Client: A lone phenylalanine sits on a helix at this site, near a proline-rich loop. The target is a MarR family transcriptional regulator: MNNIDPVELTKGLPGIPCPIAKTLDVISTKWTFLIIRDLLIEGTLRFSDLQKSMDGISPKTLSLRLKELESQGIITRKVYPEVPPRVEYTLTDKGKQLEGIFIELKRFGLSL
My starting nanobody is: EVQLVESGGGLVQAGGSLRLSCVASGIDIEDFQLAWYRQPPGNERDWVATIVDDVIVYADSVKGRFTVSRDNAKNTLYLQMNSLEPEDTATYYCWDEDIDIWGQGTLVTVSS

The two are predicted to dock like this:
Amino acid sequence: MNNIDPVELTKGLPGIPCPIAKTLDVISTKWTFLIIRDLLIEGTLRFSDLQKSMDGISPKTLSLRLKELESQGIITRKVYPEVPPRVEYTLTDKGKQLEGIFIELKRFGLSL
Amino acid sequence: EVQLVESGGGLVQAGGSLRLSCVASGIDIEDFQLAWYRQPPGNERDWVATIVDDVIVYADSVKGRFTVSRDNAKNTLYLQMNSLEPEDTATYYCWDEDIDIWGQGTLVTVSS
């Protein structure tokens, strides 16, 4: 059971791009990784919460990254019709599947 | 750098109309929660209206008289003010709630 060939992990299926590469397309930018990490830890956040945690990110860059994650089905942006309205970000069920990957990335990082 | 610049204020007679503009730079306004506030002379700032996505919410005191719109191509938020009353006299401010940035304000004076 533990004789998985590492090359098999990087192989794409015929006509389908490598699954690991597809995952990296989602999480590989610095800001995208940090957004997902913060949402895994906190559950629900506002734009200002994310901006404060990400030193040096411009509002335009943060907005673009959030739109990308939403279009990929990783996060949900919800507008609550309070007076005045409130906007919150959360991970989707799909986005929450990244938790195991982040745990293993942390474990490996601690070994360096 | 994000900037909000209001314009269009001036002196108008009661019953008149005015259109305020808020030009943004450093962000795309369609992606952010924006609001109009006003500060009557010697008083605190009062909320007027908020726009986020297709949701627009107004304070009770201005419903039916004021209309918020935006022109994404010009990156400009508008406040159309009709049926103006002397109590509408104030400095009007544009505010980005997501990043807590204010414009410098534009003065509206409504004479009786």
């Amino acid at each position: 059971m533990n004789n998985i060939d590492p090359v098999e992990l990087t192989k794409g299926l015929p006509g389908i791009p490598c699954p690991i590469a597809k995952t990296l397309d989602v999480i590989s930018t610095k800001w995208t990784f940090l957004i997902i990490r913060d949402l895994l830890i906190e559950g629900t956040l506002r734009f200002s919460d994310l901006q404060k945690s990400m030193d040096g990110i411009s509002p335009k860059t943060l907005s673009l990254r959030l739109k990308e994650l939403e279009s990929q089905g990783i996060i949900t942006r919800k507008v609550y019709p309070e007076v005045p309205p409130r906007v919150e970000y959360t991970l989707t069920d799909k986005g929450k599947q990244l938790e195991g990957i982040f745990i293993e990335l942390k474990r490996f990082g601690l070994s360096l | 750098e994000v900037q909000l610049v209001e314009s269009g204020g001036g002196l108008v007679q009661a019953g008149g109309s005015l259109r305020l503009s808020c030009v943004a730079s450093g962000i795309d306004i369609e992606d952010f929660q924006l609001a109009w506030y006003r500060q009557p002379p010697g008083n605190e700032r009062d909320w007027v209206a908020t726009i986020v996505d297709d949701v627009i919410v107004y304070a009770d005191s201005v419903k039916g008289r004021f209309t918020v719109s935006r022109d994404n191509a010009k990156n400009t938020l508008y406040l159309q003010m009709n049926s103006l009353e002397p109590e509408d006299t104030a400095t009007y401010y544009c505010w980005d709630e997501d990043i807590d940035i204010w414009g410098q304000g534009t003065l509206v004076t409504v004479s009786s």

Consultant: The structures are modeled, so every binding effect here is a prediction, not a measurement. Numbering runs sequentially along each chain. Mutations are in the binder, and the residues they contact are the target's. Each variant is compared with the incumbent, the best design so far.

Client: In CDR1, Asp31 makes a salt bridge with Lys67. Is aspartate 31 to tyrosine neutral for binding?

Consultant: No, it's predicted to be highly beneficial, and becomes the incumbent. Tyr31 packs against Phe47, Ser63, Lys67, Arg77 and Tyr89, and hydrogen-bonds to the last two. Its ring probably fills space that aspartate leaves empty.

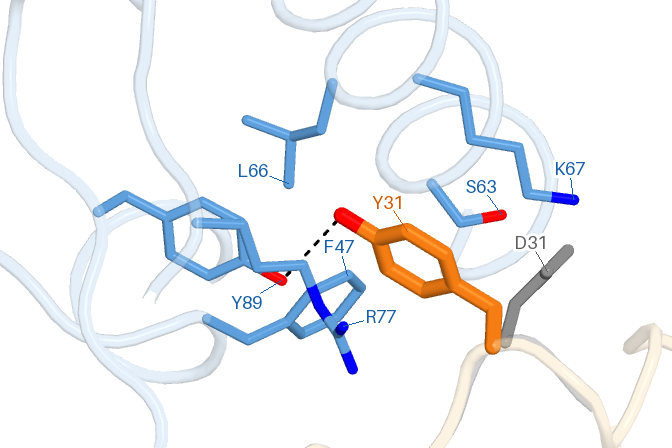
Aspartate 31 to tyrosine, with the old side chain gray, the new one orange, and target residues including Phe47, Lys67 and Tyr89 blue. These views use one predicted model apiece and draw its polar contacts as dashes; the text counts only contacts that most of the models share.

Client: Phe32 rests on Phe47, Pro59 and Ser63, Asp53 pairs with Arg77, and Ile99 touches Phe47 and Pro59. Predict the consequence of phenylalanine 32 to leucine, aspartate 53 to glutamate and isoleucine 99 to leucine.

Consultant: Probably much weaker engagement. No reliable bound arrangement emerges, so there are no contacts to explain which mutation matters.

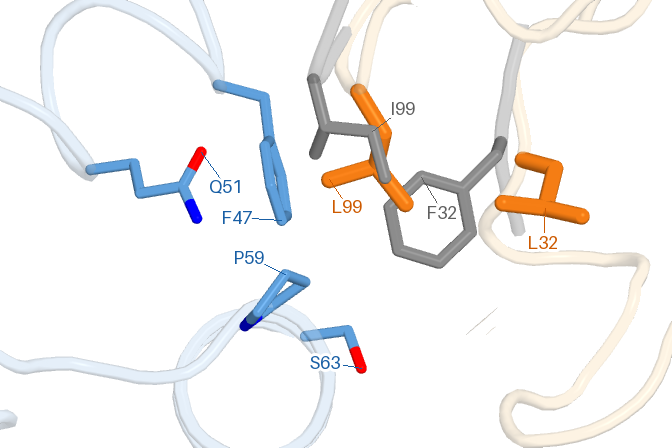
Isoleucine 99 to leucine and phenylalanine 32 to leucine, near target Phe47 and Pro59.

Client: Tyr31 has that broad network, and Val57 in CDR2 touches Pro85. Does binding get worse or better with tyrosine 31 to aspartate plus valine 57 to glutamine?

Consultant: Worse, the model suggests. Gln57 adds hydrogen bonds to the backbone of Pro81 and Glu82, but Asp31 keeps only Lys67, and that loss likely dominates.

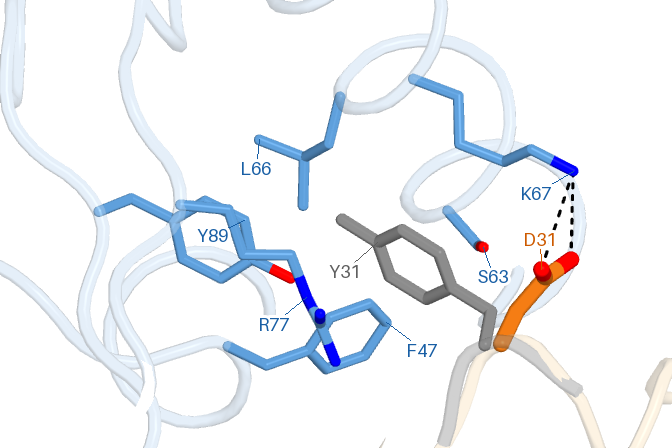
Tyrosine 31 to aspartate, near target Phe47, Lys67 and Tyr89.

Client: Gln33 hydrogen-bonds to Pro85's backbone, and Thr50 lies against that proline. Would glutamine 33 to threonine with threonine 50 to histidine cost grip?

Consultant: No, the predicted grip tightens, and both carry forward. Thr33 only grazes Val87, while His50 covers Pro84 and Pro85. Flat rings often stack well on proline, though either mutation could be responsible.

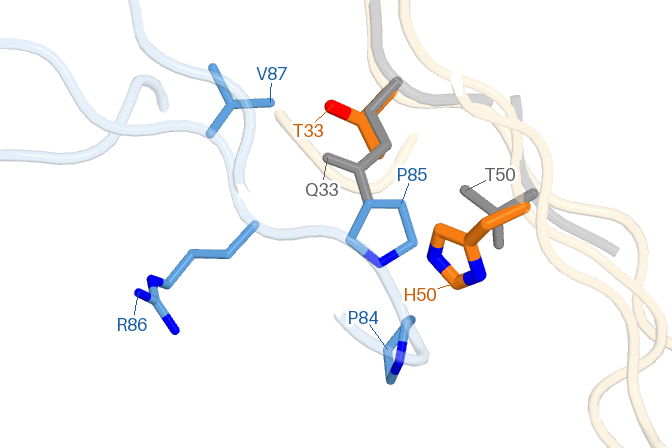
Threonine 50 to histidine and glutamine 33 to threonine, beside target Pro84, Pro85 and Val87.

Client: His50 covers those prolines, and Val52 meets Val79, Pro85 and Val87. Would histidine 50 to isoleucine with valine 52 to glutamine tighten or loosen the grip?

Consultant: Loosen it greatly, in the prediction, with no trustworthy placement on the target. Losing a ring or putting an amide against nonpolar residues might each do harm.

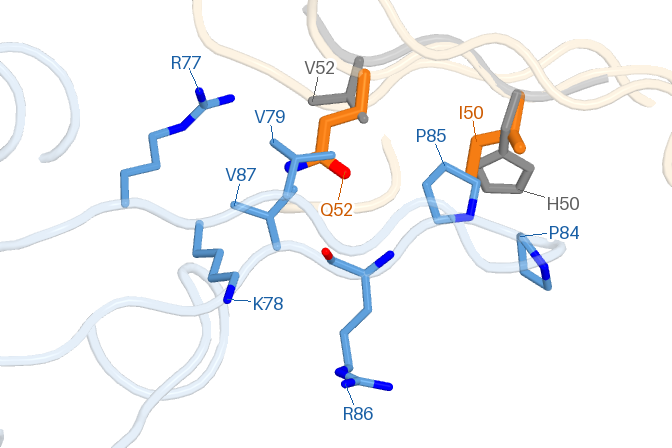
Valine 52 to glutamine and histidine 50 to isoleucine, laid onto the earlier design's pose near target Val79 and Pro85.

Client: Asp98 in CDR3 leans on Phe47. Is aspartate 98 to threonine neutral?

Consultant: No, it's predicted to be detrimental. Thr98 still touches Phe47, while binder Val2 loses Pro59. The contacts offer no clear explanation.

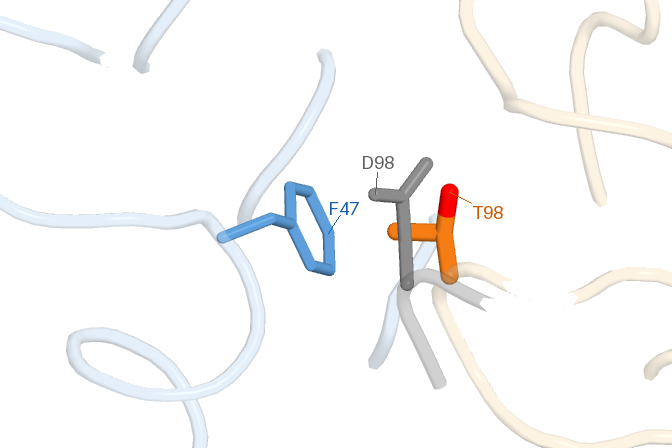
Aspartate 98 to threonine, beside target Phe47.

Client: Tyr31 still reaches from Phe47 to Tyr89. What do you predict for tyrosine 31 to aspartate alone?

Consultant: Probably far weaker engagement. Asp31 is left with Lys67, and the salt bridge apparently cannot replace the tyrosine's packing and hydrogen bonds.

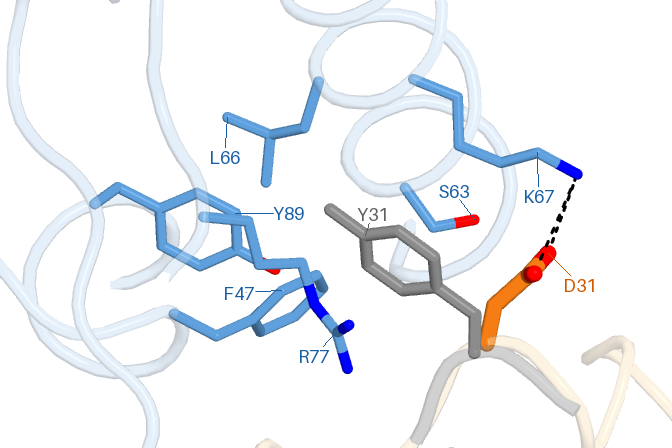
Tyrosine 31 to aspartate, among target Phe47, Arg77 and Tyr89.

Client: Gly26 skims Lys60, Val57 touches Val83 and Pro85, and Glu97 brushes Arg46 and Pro85. Worse or better with glycine 26 to serine, valine 57 to glutamine and glutamate 97 to lysine?

Consultant: Better, most likely, and all three join the incumbent. Gln57 keeps the packing and hydrogen-bonds to the backbone of Pro81 and Glu82. Ser26 remains marginal, and Lys97 reaches Pro84 but sits near the likewise positive Arg46. The new bonds plausibly outweigh some packing lost elsewhere, though no mutation is isolated.

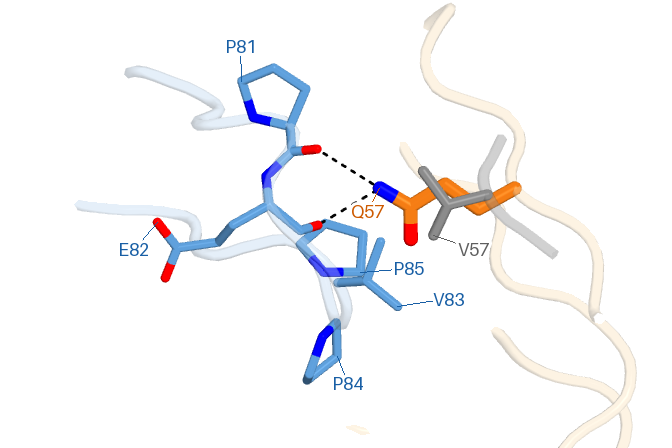
Valine 57 to glutamine, along target Pro81, Glu82, Val83 and Pro85.

Client: Tyr31 retains its network, and Phe32 now touches Phe47 and Ser63. Would tyrosine 31 to leucine with phenylalanine 32 to tyrosine lose grip?

Consultant: Yes, the computed grip loosens sharply, and no dependable complex forms. Leucine lacks tyrosine's ring and hydroxyl, which may matter, but Tyr32 could contribute too.

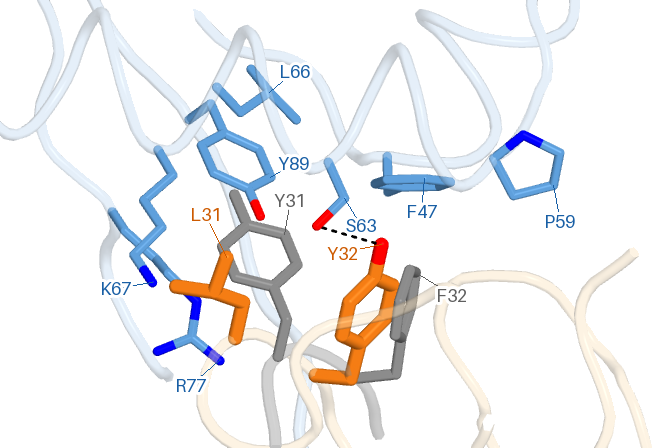
Tyrosine 31 to leucine and phenylalanine 32 to tyrosine, near target Phe47, Ser63 and Tyr89.

Client: His50 sits on Pro84 and Pro85. Would histidine 50 to tryptophan tighten or loosen things?

Consultant: Neither, likely, so the incumbent stays. Trp50 covers the same prolines, suggesting that the extra bulk fits but finds little more to hold.

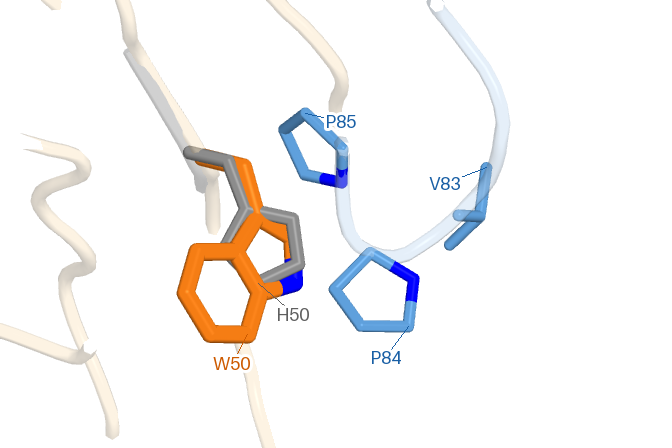
Histidine 50 to tryptophan, beside target Pro84 and Pro85.

Client: Ser26 skims Lys60, Tyr31 spans Phe47 to Tyr89, and Lys97 touches Pro84. Is combining serine 26 to glycine, tyrosine 31 to aspartate and lysine 97 to tyrosine neutral?

Consultant: No, it's predicted to be very detrimental. Tyr97 hydrogen-bonds to Arg46 and Pro85's backbone, and Gly26 changes little. Asp31 again holds only Lys67, which probably explains the drop, given its effect alone.

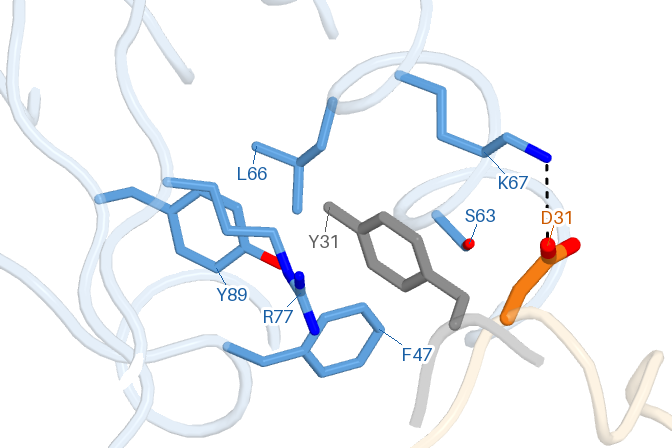
Tyrosine 31 to aspartate, near target Ser63, Lys67 and Arg77.

Client: Ile27 grazes Pro59 and Lys60, while Tyr31 and Phe32 share Phe47 and Ser63. Predict the effect of isoleucine 27 to methionine, tyrosine 31 to arginine and phenylalanine 32 to tyrosine.

Consultant: Probably much weaker engagement. Met27 makes no lasting contact, and Tyr32 adds a hydrogen bond to Pro59's backbone. Arg31 pairs with Glu70, but loses Phe47 and Tyr89 and approaches positive Arg77. Lost packing and repulsion could both contribute.

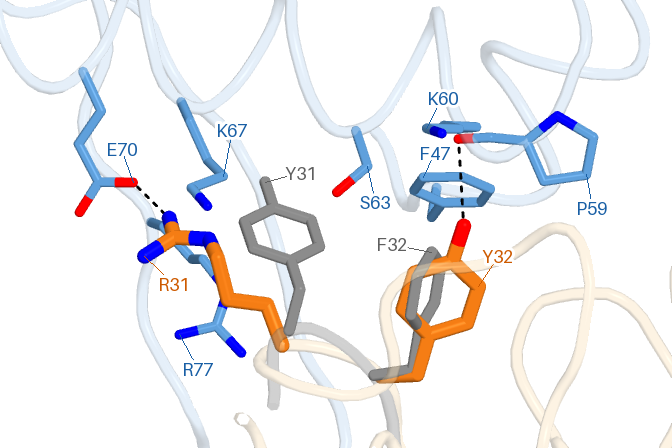
Tyrosine 31 to arginine and phenylalanine 32 to tyrosine, near target Pro59, Glu70 and Arg77.

Client: Val55 in CDR2 rests against Val79 and Pro81. Is binding worse or better with valine 55 to threonine?

Consultant: Worse, by the prediction. Thr55 holds no stable contact, and binder Gln57 loses its bond to Pro81. The two side chains are similar in shape, so the hydroxyl probably suits this nonpolar patch poorly.

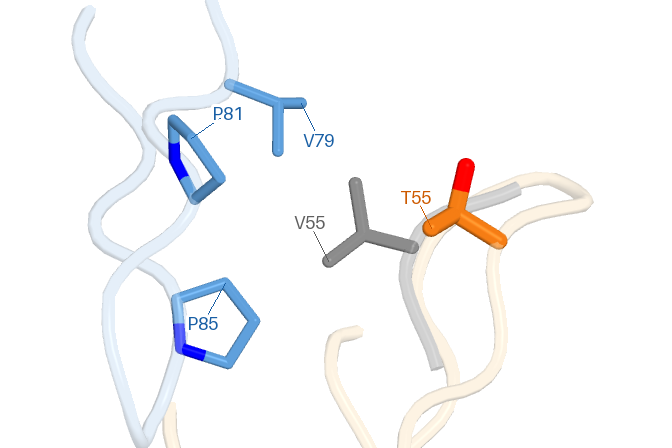
Valine 55 to threonine, beside target Val79 and Pro81.

Client: Tyr31 and Phe32 both meet Phe47, and His50 covers the prolines. Would tyrosine 31 to glutamate, phenylalanine 32 to isoleucine and histidine 50 to phenylalanine cost grip?

Consultant: Yes, the modeled grip loosens greatly. Glu31 keeps Arg77 but nears negative Glu70, Ile32 loses steady contact, and Phe50 covers Val83 and both prolines. Removing both CDR1 rings is the likeliest cause.

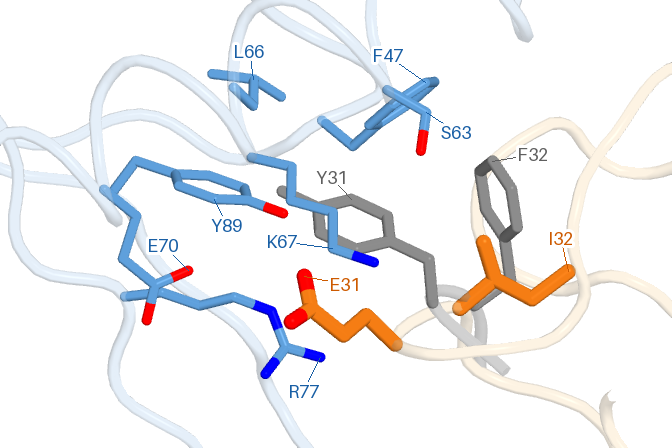
Tyrosine 31 to glutamate and phenylalanine 32 to isoleucine, near target Phe47, Glu70 and Arg77.

Client: Val52 touches Val79 and Pro85. Would valine 52 to isoleucine tighten or loosen the grip?

Consultant: Loosen it, the model indicates. Ile52 keeps both partners, but binder Val55 loses Val79 and Pro81, and binder Asp28 loses its salt bridge to Lys67. The larger side chain may nudge the binder out of position.

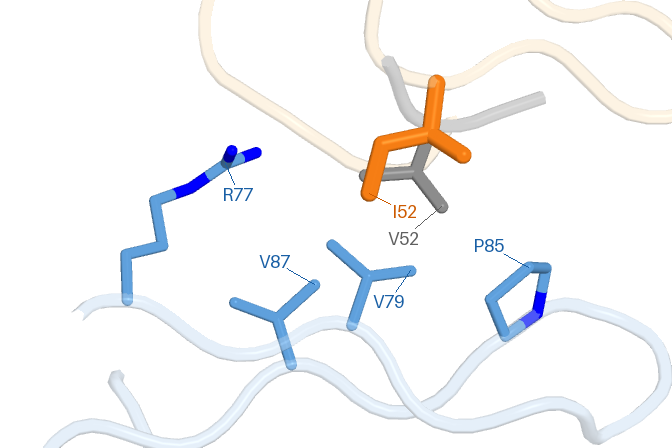
Valine 52 to isoleucine, near target Val79 and Pro85.

Client: Asp53 pairs with Arg77, and Ile99 touches Pro59. Is aspartate 53 to glutamine with isoleucine 99 to leucine neutral?

Consultant: No, the expected harm is large. Gln53 lies against Arg77 and Val79 without a salt bridge, Leu99 adds Phe47, and binder Tyr31 loses Phe47 and its bond to Tyr89. The missing charge may matter, but Leu99 also appears in the earlier setback involving position 53.

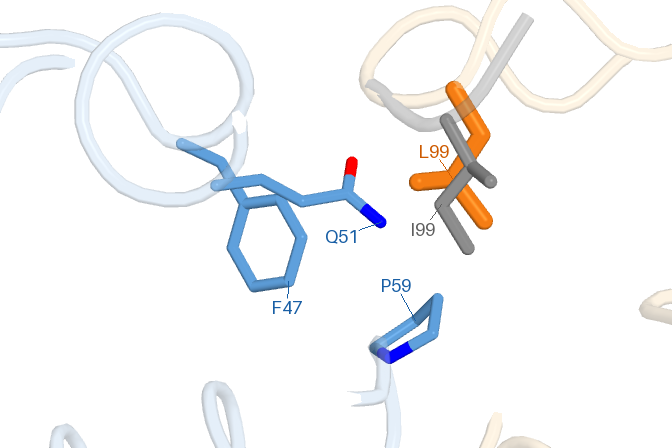
Isoleucine 99 to leucine, near target Phe47 and Pro59.

Client: His50 covers both prolines, and Lys97 touches Pro84 near Arg46. What's your prediction for histidine 50 to threonine plus lysine 97 to tyrosine?

Consultant: Probably weaker engagement. Tyr97 keeps Pro84 and hydrogen-bonds to Arg46, while Thr50 reaches only Pro85. Losing the ring at 50 is a plausible, unproven cause.

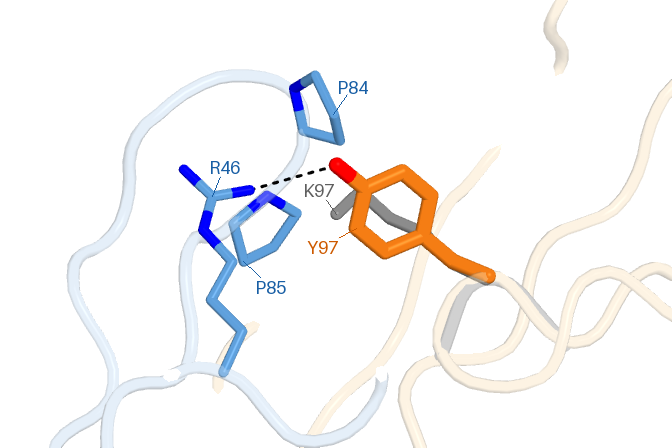
Lysine 97 to tyrosine, beside target Arg46 and Pro84.

Client: With His50 on Pro84 and Pro85, does histidine 50 to phenylalanine alone make binding worse or better?

Consultant: Most likely neither, so histidine stays. Phe50 covers the same pair, suggesting that a flat ring matters more than histidine's nitrogens.

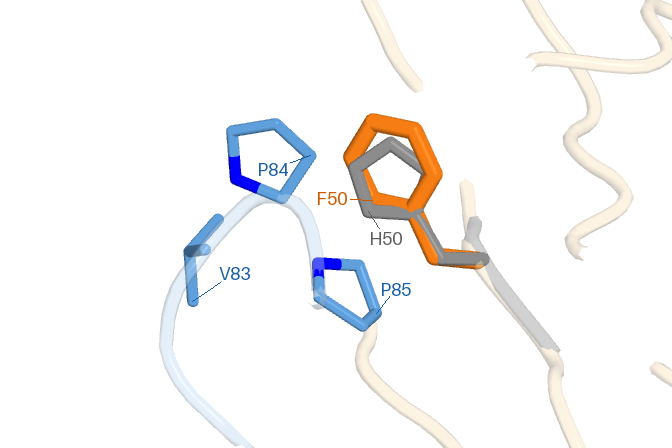
Histidine 50 to phenylalanine, beside target Pro84 and Pro85.

Client: Which design comes out best?

Consultant: The incumbent with Ser26, Tyr31, Thr33, His50, Gln57 and Lys97. It has a confidently modeled interface and is predicted to bind far better than the start: EVQLVESGGGLVQAGGSLRLSCVASSIDIEYFTLAWYRQPPGNERDWVAHIVDDVIQYADSVKGRFTVSRDNAKNTLYLQMNSLEPEDTATYYCWDKDIDIWGQGTLVTVSS

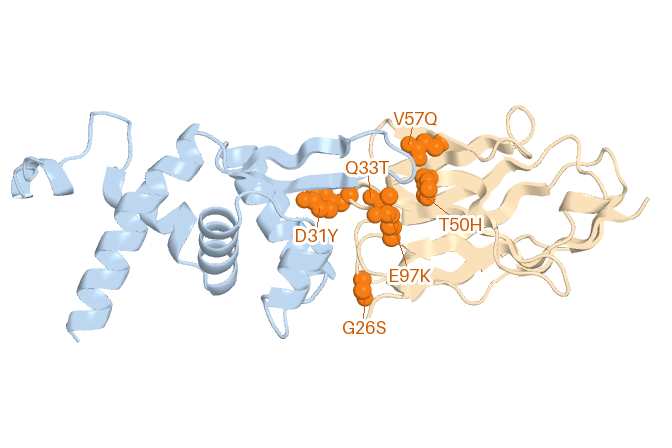
The whole final complex, with the target pale blue, the binder pale orange, and side chains differing from the start as orange spheres.

Client: What does this target want from a binder?

Consultant: Above all, the predictions favor tyrosine at binder position 31, packing between target Phe47, Lys67 and Arg77 and hydrogen-bonding to Tyr89. Along the target's proline-rich loop and adjoining strand, they favor a ring at 50, whether histidine, phenylalanine or tryptophan, and compact, nonpolar valines at 52 and 55. Glutamine at 57 appears useful for bonding to the loop's backbone.

They also favor keeping binder Asp98 against target Phe47. Binder Phe32, Asp53 and Ile99 look worth retaining, though they change only alongside other mutations. Avoid swapping Tyr31 for a charged or aliphatic residue, enlarging Val52 or making Val55 polar. An added salt bridge or hydrogen bond does not guarantee better predicted binding when aromatic packing is lost.